Client: The target is a hemerythrin-like domain-containing protein from Pseudomonadota, and the sequence I have may be only one domain of it. The binder is a nanobody, a single antibody domain that reaches its target mainly through three loops, CDR1 to CDR3.
Target sequence: MAMNKSHAPAAQKGVLGMLIDDHREAQRLFKEFKSAKDPARQEEIVRHACTALTAHTKIEEEHFYPFLRDADADAFGSLLDEATVEHASAKDLIAQLEAMKPADDLYEAHFTVLGEYTNHHIKEEEDELFPKVIDKAIDLRGLEKPMEDTRREAMSAKASA
Starting nanobody: QVQLQESGGGLVQAGGSLRLSCKASGITSNFYFATWYRQAPGKERELVALIVSGYGAGTVDSVKGRFTISRDNVQNTVYLEMNNLKPEDTAVYYCNAMFEGRFISYWGQGTQVTVSS

This is the structural model for those sequences.
Amino acid sequence: MAMNKSHAPAAQKGVLGMLIDDHREAQRLFKEFKSAKDPARQEEIVRHACTALTAHTKIEEEHFYPFLRDADADAFGSLLDEATVEHASAKDLIAQLEAMKPADDLYEAHFTVLGEYTNHHIKEEEDELFPKVIDKAIDLRGLEKPMEDTRREAMSAKASA
Amino acid sequence: QVQLQESGGGLVQAGGSLRLSCKASGITSNFYFATWYRQAPGKERELVALIVSGYGAGTVDSVKGRFTISRDNVQNTVYLEMNNLKPEDTAVYYCNAMFEGRFISYWGQGTQVTVSS
Repeated sequence: MAMNKSHAPAAQKGVLGMLIDDHREAQRLFKEFKSAKDPARQEEIVRHACTALTAHTKIEEEHFYPFLRDADADAFGSLLDEATVEHASAKDLIAQLEAMKPADDLYEAHFTVLGEYTNHHIKEEEDELFPKVIDKAIDLRGLEKPMEDTRREAMSAKASA
Repeated sequence: QVQLQESGGGLVQAGGSLRLSCKASGITSNFYFATWYRQAPGKERELVALIVSGYGAGTVDSVKGRFTISRDNVQNTVYLEMNNLKPEDTAVYYCNAMFEGRFISYWGQGTQVTVSS
């Protein structure tokens, strides 16, 4: 069952809501790609998803995951280790896609693979990590600004490149 | 526990051929997605070939017609057949693979290919 951001307590709602919004945007892009027939539109969707996922993993690795590990390594360590390995796999897929064009025969297949990996990662976070953050009453409000700033910078850097 | 081991590299003269193998151990699932990369000294790792279950195989333009990727699920092995080798193909070749039902990619240790002029 996908997590509903409206159910998160005030101390976690801002950060978890931001992350869940990223998750829903990624899922929307994967769904939209399935019906996109125009190569220019396909490339636009893929590049948008790759940029968004890159920014998403960056805010998690630079802010969210370290904060959780510092707060309670025993409670979160295993989940964060697994998430970090999954991020590394997603980064490999993203780099491969960025070197490809829609005309490549495996372009659609490759984006489908990224989608499957992303959905699995989303499910692990929303079903296991986020509920544990709420259960442990971890106050995330101090992360809202730094995470917003990092996301904005990462989205801008990708657009300039 | 899952390990990928590349083999088949070595020294070959320009115009020669090699077949690289990437054998998986510690897993019972079939390959879902596998790629070959290469990295020459001082350069970034670059994609060379890929194969996706149910979709097929492909290569980058610089090796098209010379390199072929394939797989054998019975032997848990992905191959890279390299023909008409050129000095610019000199690099460490790595396989990266994902397996059905697993959501983590694995890397091998690499195998050196050296093409002399």
What does the site look like?

Consultant: It is mostly helical surface, with Met100 and Lys101 in a loop. Leu93, Leu106, Ala109 and Val113 offer greasy patches; Asp92 and Glu116 carry negative charge; Ser89, Gln96 and His110 are polar; Tyr117 and His120 add flat rings. The nanobody's residues are numbered sequentially along its chain, not by an antibody scheme. None of this has been measured: the structures, and the verdicts on binding, are all computed predictions.

Client: Start with L50G, in CDR2. Leu50 of the binder rests against the target's Leu106. Does the change weaken or strengthen the predicted grip?

Consultant: Strengthens it, according to the prediction, so Gly50 joins the working design. Glycine has no side chain to offer and now only grazes Leu106. The contacts don't explain the gain, since the visible change is a loss of contact.

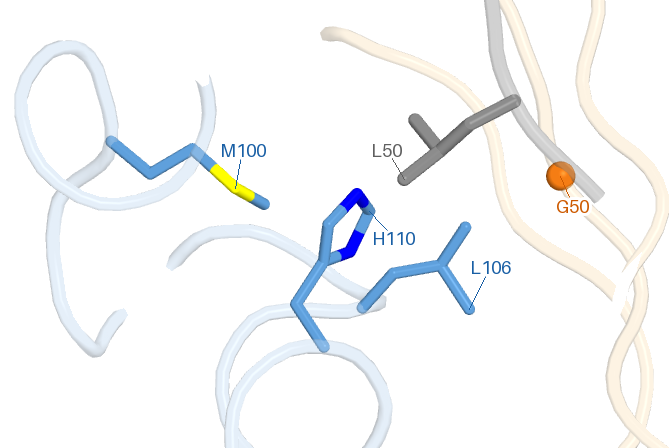
L50G, with the old side chain in gray, the new residue in orange and the target's Met100, Leu106 and His110 in blue. These views use one predicted model apiece and draw its polar contacts as dashes; the description keeps to bonds found in a majority of the models.

Client: Next, I104N in CDR3. Ile104 sits against Val85 and Glu86 of the target. Is this one I'd regret ordering, binding-wise?

Consultant: Probably; predicted binding gets worse, and Ile104 stays. Asn104 isn't placed reliably by the model, so no new contact can be trusted. A likely reason is that asparagine's polar side chain is a poor partner for the greasy Val85.

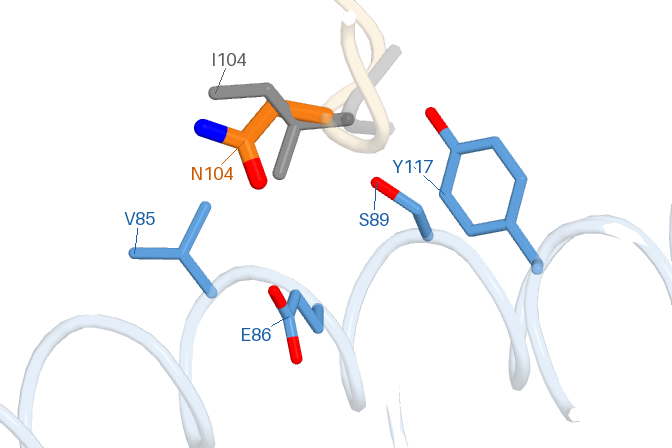
I104N beside the target's Val85, Glu86, Ser89 and Tyr117.

Client: Assume Y55Q/I104H is introduced. Tyr55, in CDR2, lies against Glu108, Ala109 and Thr112 of the target and hydrogen-bonds to Thr112; Ile104 still covers Val85 and Glu86. Is binding predicted to drop?

Consultant: Yes, it's predicted to drop, and neither change is kept. Gln55 holds on to the hydrogen bond with Thr112 but no longer covers Glu108 or Ala109. His104 still meets Val85 but not Glu86, and the binder's Trp107 loses its hydrogen bond to Asp92. The smaller greasy contact at both positions may be to blame, though the pair can't be separated.

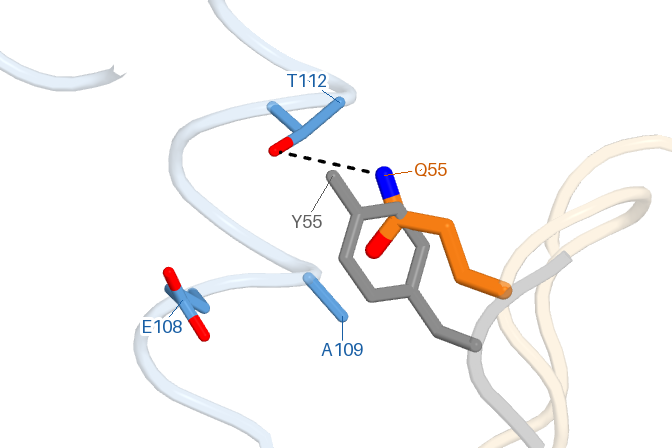
Y55Q, with the target's Glu108, Ala109 and Thr112.

Client: Now F33L/V52I. Phe33, in CDR1, touches Leu93, His110 and Val113 of the target, while Val52, in CDR2, touches Ala109. Weaker or stronger, by prediction?

Consultant: Stronger, so the working design now carries Leu33 and Ile52 alongside Gly50. Leu33 keeps only His110, but Ile52 reaches Leu106, Ala109 and His110. Elsewhere, the binder's Ser105 gains a hydrogen bond to Asp92 and closer contact with Ser89, and Trp107 now sits against Asp92. The extra greasy surface of isoleucine may help, but the two changes came together and neither can take the credit.

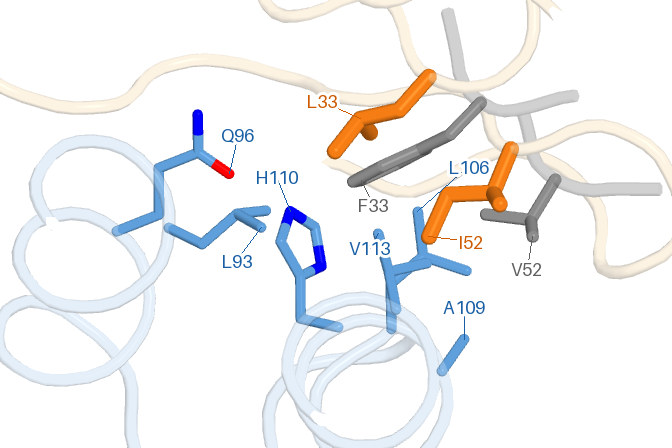
F33L and V52I among the target's Leu93, Gln96, Leu106, Ala109, His110 and Val113.

Client: Would I regret ordering S105E? Ser105, in CDR3, sits on the target's Ser89, bonds to it through its own backbone, and hydrogen-bonds to Asp92.

Consultant: Very likely, as predicted binding gets far worse. Ser105 stays. The model gives Glu105 no dependable position. The probable problem is charge: glutamate is negative, and so is the Asp92 it would face.

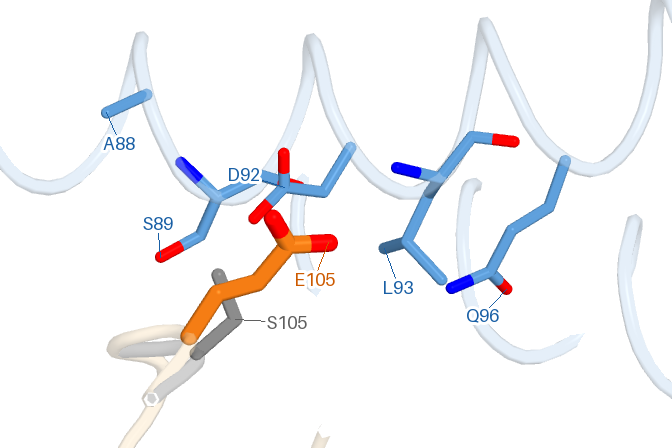
S105E, the variant laid onto the earlier design's pose, near the target's Ala88, Ser89, Asp92, Leu93 and Gln96.

Client: Suppose G50K is introduced, where Gly50 only grazes Leu106. Is binding predicted to drop?

Consultant: Yes, and by a wide margin, so Gly50 remains. On paper Lys50 looks busy: it hydrogen-bonds to the target's Gln96 and His110 and lies along Leu106. The variant even loses an unfavorable closeness between the binder's Asp61 and the target's Asp104, both negative. Against that, Ser105 no longer rests on Ser89, nor Trp107 on Asp92. Those losses may matter, but the contacts don't fully account for so large a fall.

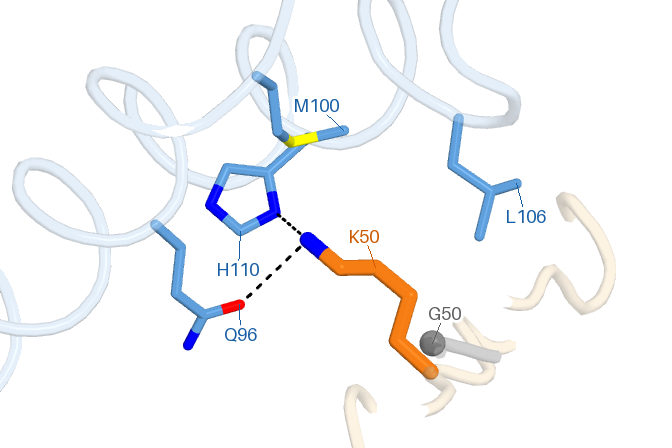
G50K with the target's Gln96, Met100, Leu106 and His110.

Client: T59R/F103I next. Thr59, in CDR2, has no steady contact with the target; Phe103, in CDR3, lies against Tyr117 and His120. Does the pair weaken or strengthen the predicted grip?

Consultant: It weakens it severely, and both original residues are kept. Neither Arg59 nor Ile103 is placed with confidence. Isoleucine has no aromatic ring to set against those of Tyr117 and His120, which may be part of the trouble, but Arg59 came along with it and could share the blame.

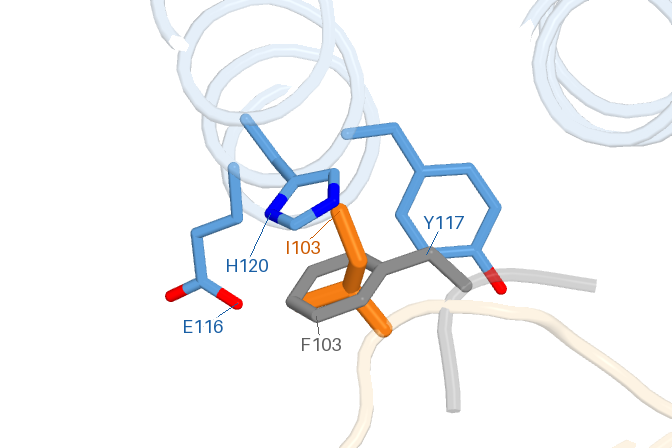
F103I facing the target's Glu116, Tyr117 and His120.

Client: And Y32W/M98F? Tyr32, in CDR1, touches Val113 and Tyr117 and hydrogen-bonds to Glu116; Met98, in CDR3, touches Leu93 and Tyr117. Would I regret that order?

Consultant: Probably, since predicted binding gets far worse. The working design keeps Tyr32 and Met98. The model can't settle either new side chain. Tryptophan is larger than tyrosine, and phenylalanine is more rigid than methionine, so a poor fit is plausible, but the variant doesn't show which change does the harm.

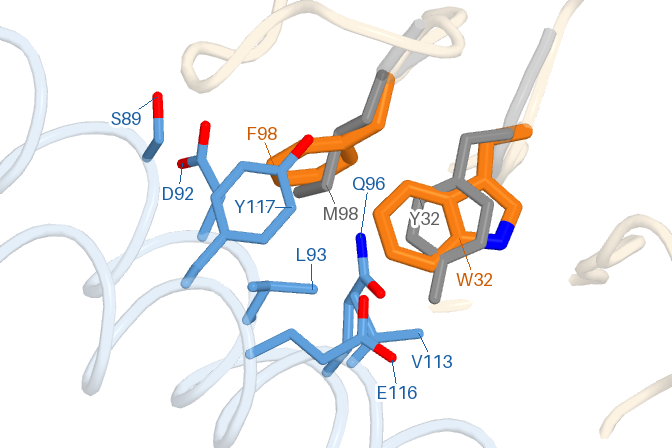
Y32W and M98F among the target's Ser89, Asp92, Leu93, Gln96, Val113, Glu116 and Tyr117.

Client: Assume Y32R/G50I/Y55E goes in. Tyr32 has the contacts you've just heard, Gly50 only grazes Leu106, and Tyr55 rests on Ala109. Is binding predicted to drop?

Consultant: No, it's predicted to rise, and all three changes are carried forward. Arg32 forms a salt bridge with the target's Glu116, Ile50 covers Met100, Leu106 and His110, and Glu55 still rests on Ala109. Leu33 also gains contact with Val113, and the closeness of the two negative residues, the binder's Asp61 and the target's Asp104, is gone. Opposite charges at Arg32 and Glu116 are a sensible part of the explanation, but the three changes can't be ranked against each other.

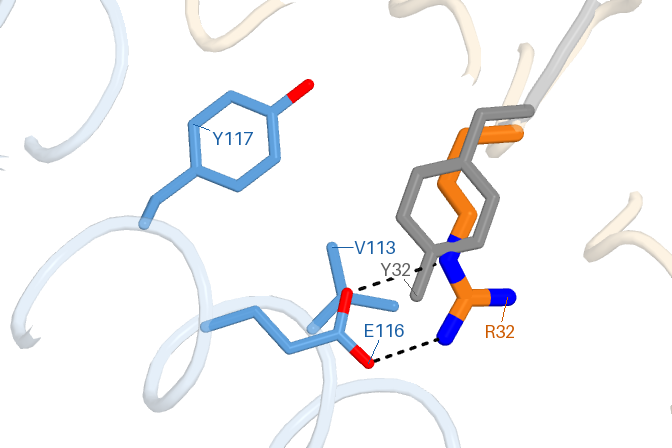
Y32R with the target's Val113, Glu116 and Tyr117.

Client: I52F, then. Ile52 touches Leu106, Ala109 and His110 of the target. Does the change weaken or strengthen the predicted grip?

Consultant: It weakens it, by a large margin, so Ile52 stays. Phe52 keeps all three contacts and adds Val113. Meanwhile Leu33 loses Val113 and Glu55 loses Ala109. The bulkier ring may be pushing its neighbors off the surface, gaining contact in one place at their expense.

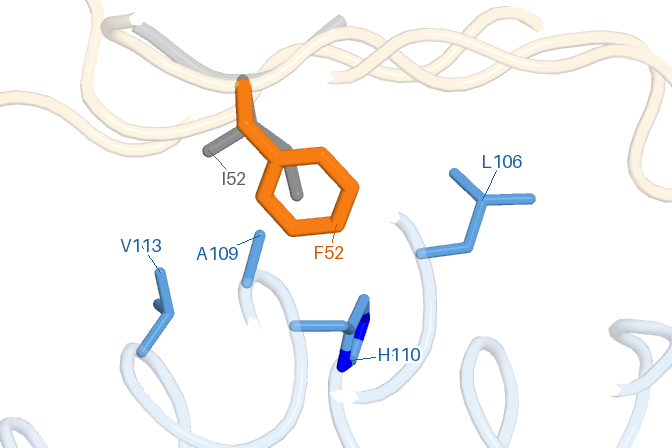
I52F against the target's Leu106, Ala109, His110 and Val113.

Client: Is I52L/E55D/I104L one to regret? Ile52 has those same three contacts, Glu55 rests on Ala109, and Ile104 on Val85.

Consultant: Probably; predicted binding gets far worse, and none of the three is adopted. Leu52 loses His110, Asp55 has no steady contact with the target, and Leu104 still meets Val85. Arg32 picks up contact with Val113, which evidently doesn't compensate. Aspartate is shorter than glutamate, which may be why it loses Ala109, but the size of the fall can't be pinned on any one change.

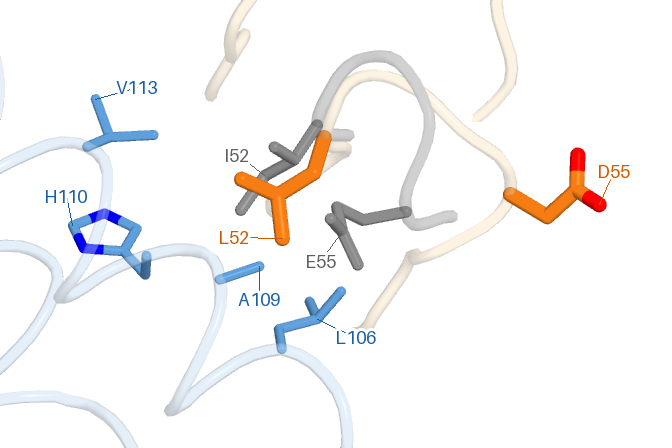
I52L and E55D near the target's Leu106, Ala109, His110 and Val113.

Client: Assume L33F/R102L is introduced. Leu33 touches His110 and Val113, and Arg102, in CDR3, hydrogen-bonds to Tyr117 through its backbone. Is binding predicted to drop?

Consultant: Yes, sharply, so Leu33 and Arg102 stay. Neither replacement gets a trustworthy position. Phe33 was present in the starting design, but beside the smaller Val52; next to Ile52 its bulk may be harder to fit. That is tentative, because R102L changes at the same time.

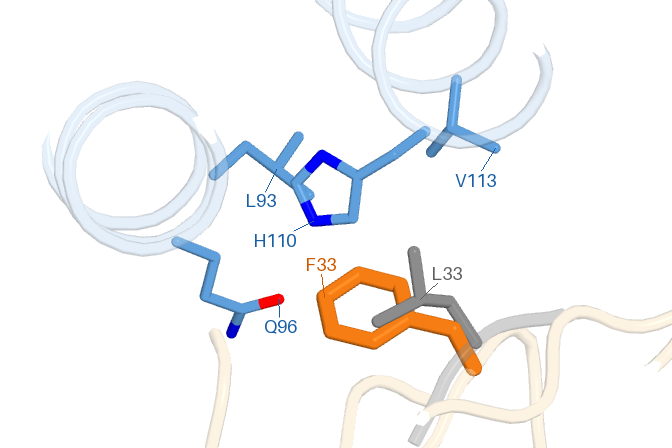
L33F with the target's Leu93, Gln96, His110 and Val113.

Client: What about L33F/S105D? Leu33 is as before, and Ser105 touches Ser89, with hydrogen bonds to Ser89 and Asp92, one of them to Ser89 from its own backbone. Weaker or stronger, by prediction?

Consultant: Much weaker, and both original residues are retained. The model can't place Phe33 or Asp105 reliably. Aspartate would set a negative charge against Asp92, the same likely objection as with glutamate here, though Phe33 may contribute too.

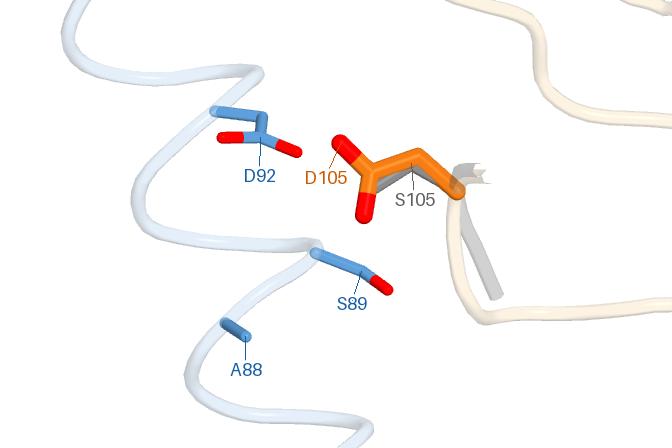
S105D, the variant laid onto the earlier design's pose, by the target's Ala88, Ser89 and Asp92.

Client: Would I regret I52Q/G58F? Ile52 covers Leu106, Ala109 and His110, while Gly58, also in CDR2, only grazes Leu106.

Consultant: Probably, with predicted binding far worse. Ile52 and Gly58 stay. Neither new side chain settles into a confident position. Glutamine is polar where isoleucine met the greasy Leu106 and Ala109, so a mismatch is likely, but the bulky Phe58 may be just as much at fault.

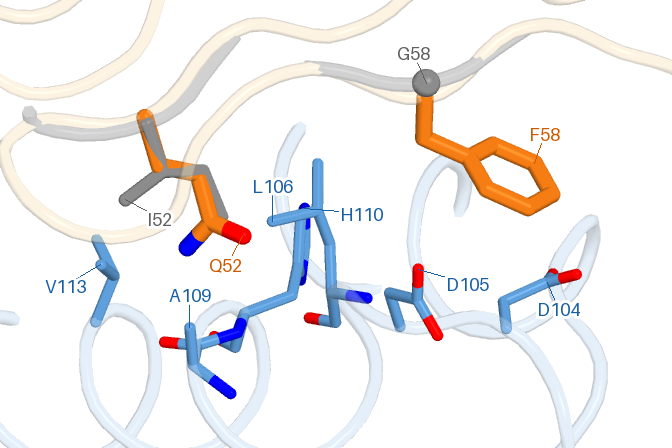
I52Q and G58F, the variant laid onto the earlier design's pose, near the target's Asp104, Asp105, Leu106, Ala109, His110 and Val113.

Client: Suppose I50K/F103Y is introduced. Ile50 covers Met100, Leu106 and His110; Phe103 lies on Glu116, Tyr117 and His120. Is binding predicted to drop?

Consultant: Yes, it's predicted to drop, and neither change is kept. Tyr103 holds all of Phe103's contacts. Lys50 hydrogen-bonds to Gln96 and His110 and still lies on Leu106, but Met100 is lost. So are three other contacts made by the binder: Leu33 with His110, Thr35 with Gln96, and Leu47 with Ala99. Trading a greasy side chain for a charged one may be what costs here, though the two changes aren't separated.

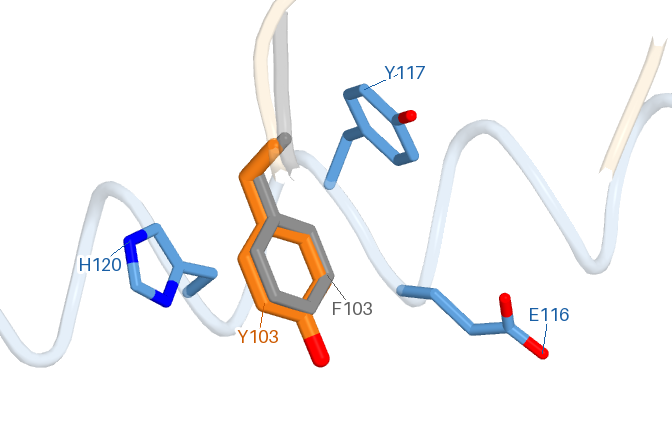
F103Y with the target's Glu116, Tyr117 and His120.

Client: R32Y/I50L/I104V: weaker or stronger, by prediction? Arg32 has its salt bridge with Glu116, Ile50 its three contacts, and Ile104 its place on Val85.

Consultant: Far weaker, so all three stay as they were. None of the new side chains is confidently placed. Tyrosine has no positive charge to offer Glu116, a plausible loss, but with three changes at once the blame stays shared.

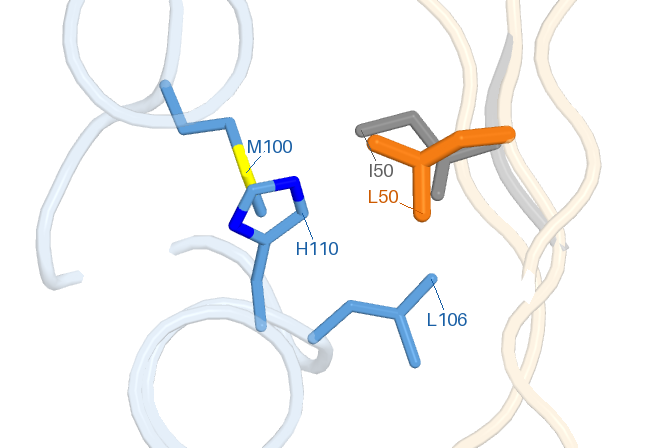
I50L, the variant laid onto the earlier design's pose, by the target's Met100, Leu106 and His110.

Client: Is F103Y/I104L something I'd regret ordering? Phe103 lies on Glu116, Tyr117 and His120, and Ile104 on Val85.

Consultant: Not really; predicted binding is about the same, and the working design stays as it was, without these changes. Tyr103 keeps Tyr117 and His120 but loses Glu116, while Leu104 keeps Val85 and gains Glu86. Both swaps preserve the basic character of the side chain, one aromatic and one greasy, which probably explains the level result.

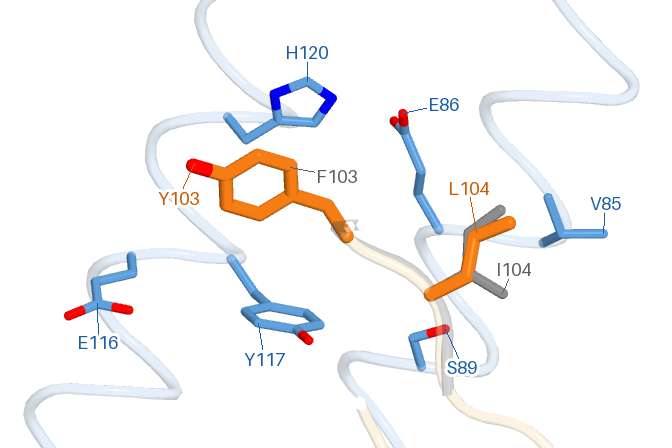
F103Y and I104L with the target's Val85, Glu86, Ser89, Glu116, Tyr117 and His120.

Client: Which design comes out best overall?

Consultant: The one that took up Y32R/G50I/Y55E. Relative to the start it carries Y32R, F33L, L50I, V52I and Y55E, and it is predicted to bind far better, with moderate confidence in the modelled interface.
Final nanobody: QVQLQESGGGLVQAGGSLRLSCKASGITSNFRLATWYRQAPGKERELVAIIISGEGAGTVDSVKGRFTISRDNVQNTVYLEMNNLKPEDTAVYYCNAMFEGRFISYWGQGTQVTVSS

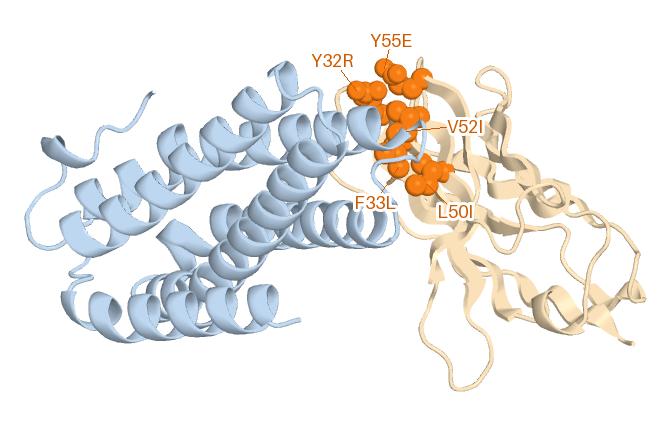
The whole final complex, with the target in pale blue, the binder in pale orange and the side chains that differ from the start as orange spheres.

Client: So what does this target want from a binder?

Consultant: The predictions favor a greasy center with well-chosen polar contacts around it. At position 52, isoleucine suits Leu106, Ala109 and His110; phenylalanine alone is much worse, and leucine and glutamine appear only in losing combinations. At 50, isoleucine belongs to the best design and glycine improves on the original leucine, whereas lysine does poorly both times despite its hydrogen bonds. Leucine at 33 is the safer choice, as returning to phenylalanine fails twice, each time with another change.

Around that center, Arg32 answers the negative Glu116. Ser105 should stay small and uncharged beside Ser89 and Asp92: glutamate alone is far worse, and aspartate fails in company. Trp107 also holds Asp92, and Tyr37 bonds to Gln96.

In CDR3, keep an aromatic residue at 103 for Tyr117 and His120, and a greasy one at 104 for Val85. Isoleucine or leucine looks workable there, asparagine does not, and valine is unresolved. Met98, against Leu93 and Tyr117, is best left alone. Glu55 is part of the best design, but its own contribution is unknown.

The broader lesson is that more contacts don't guarantee better predicted binding: Lys50 and Phe52 both gain some and still lose badly. Whether the final design really binds remains for an experiment to show.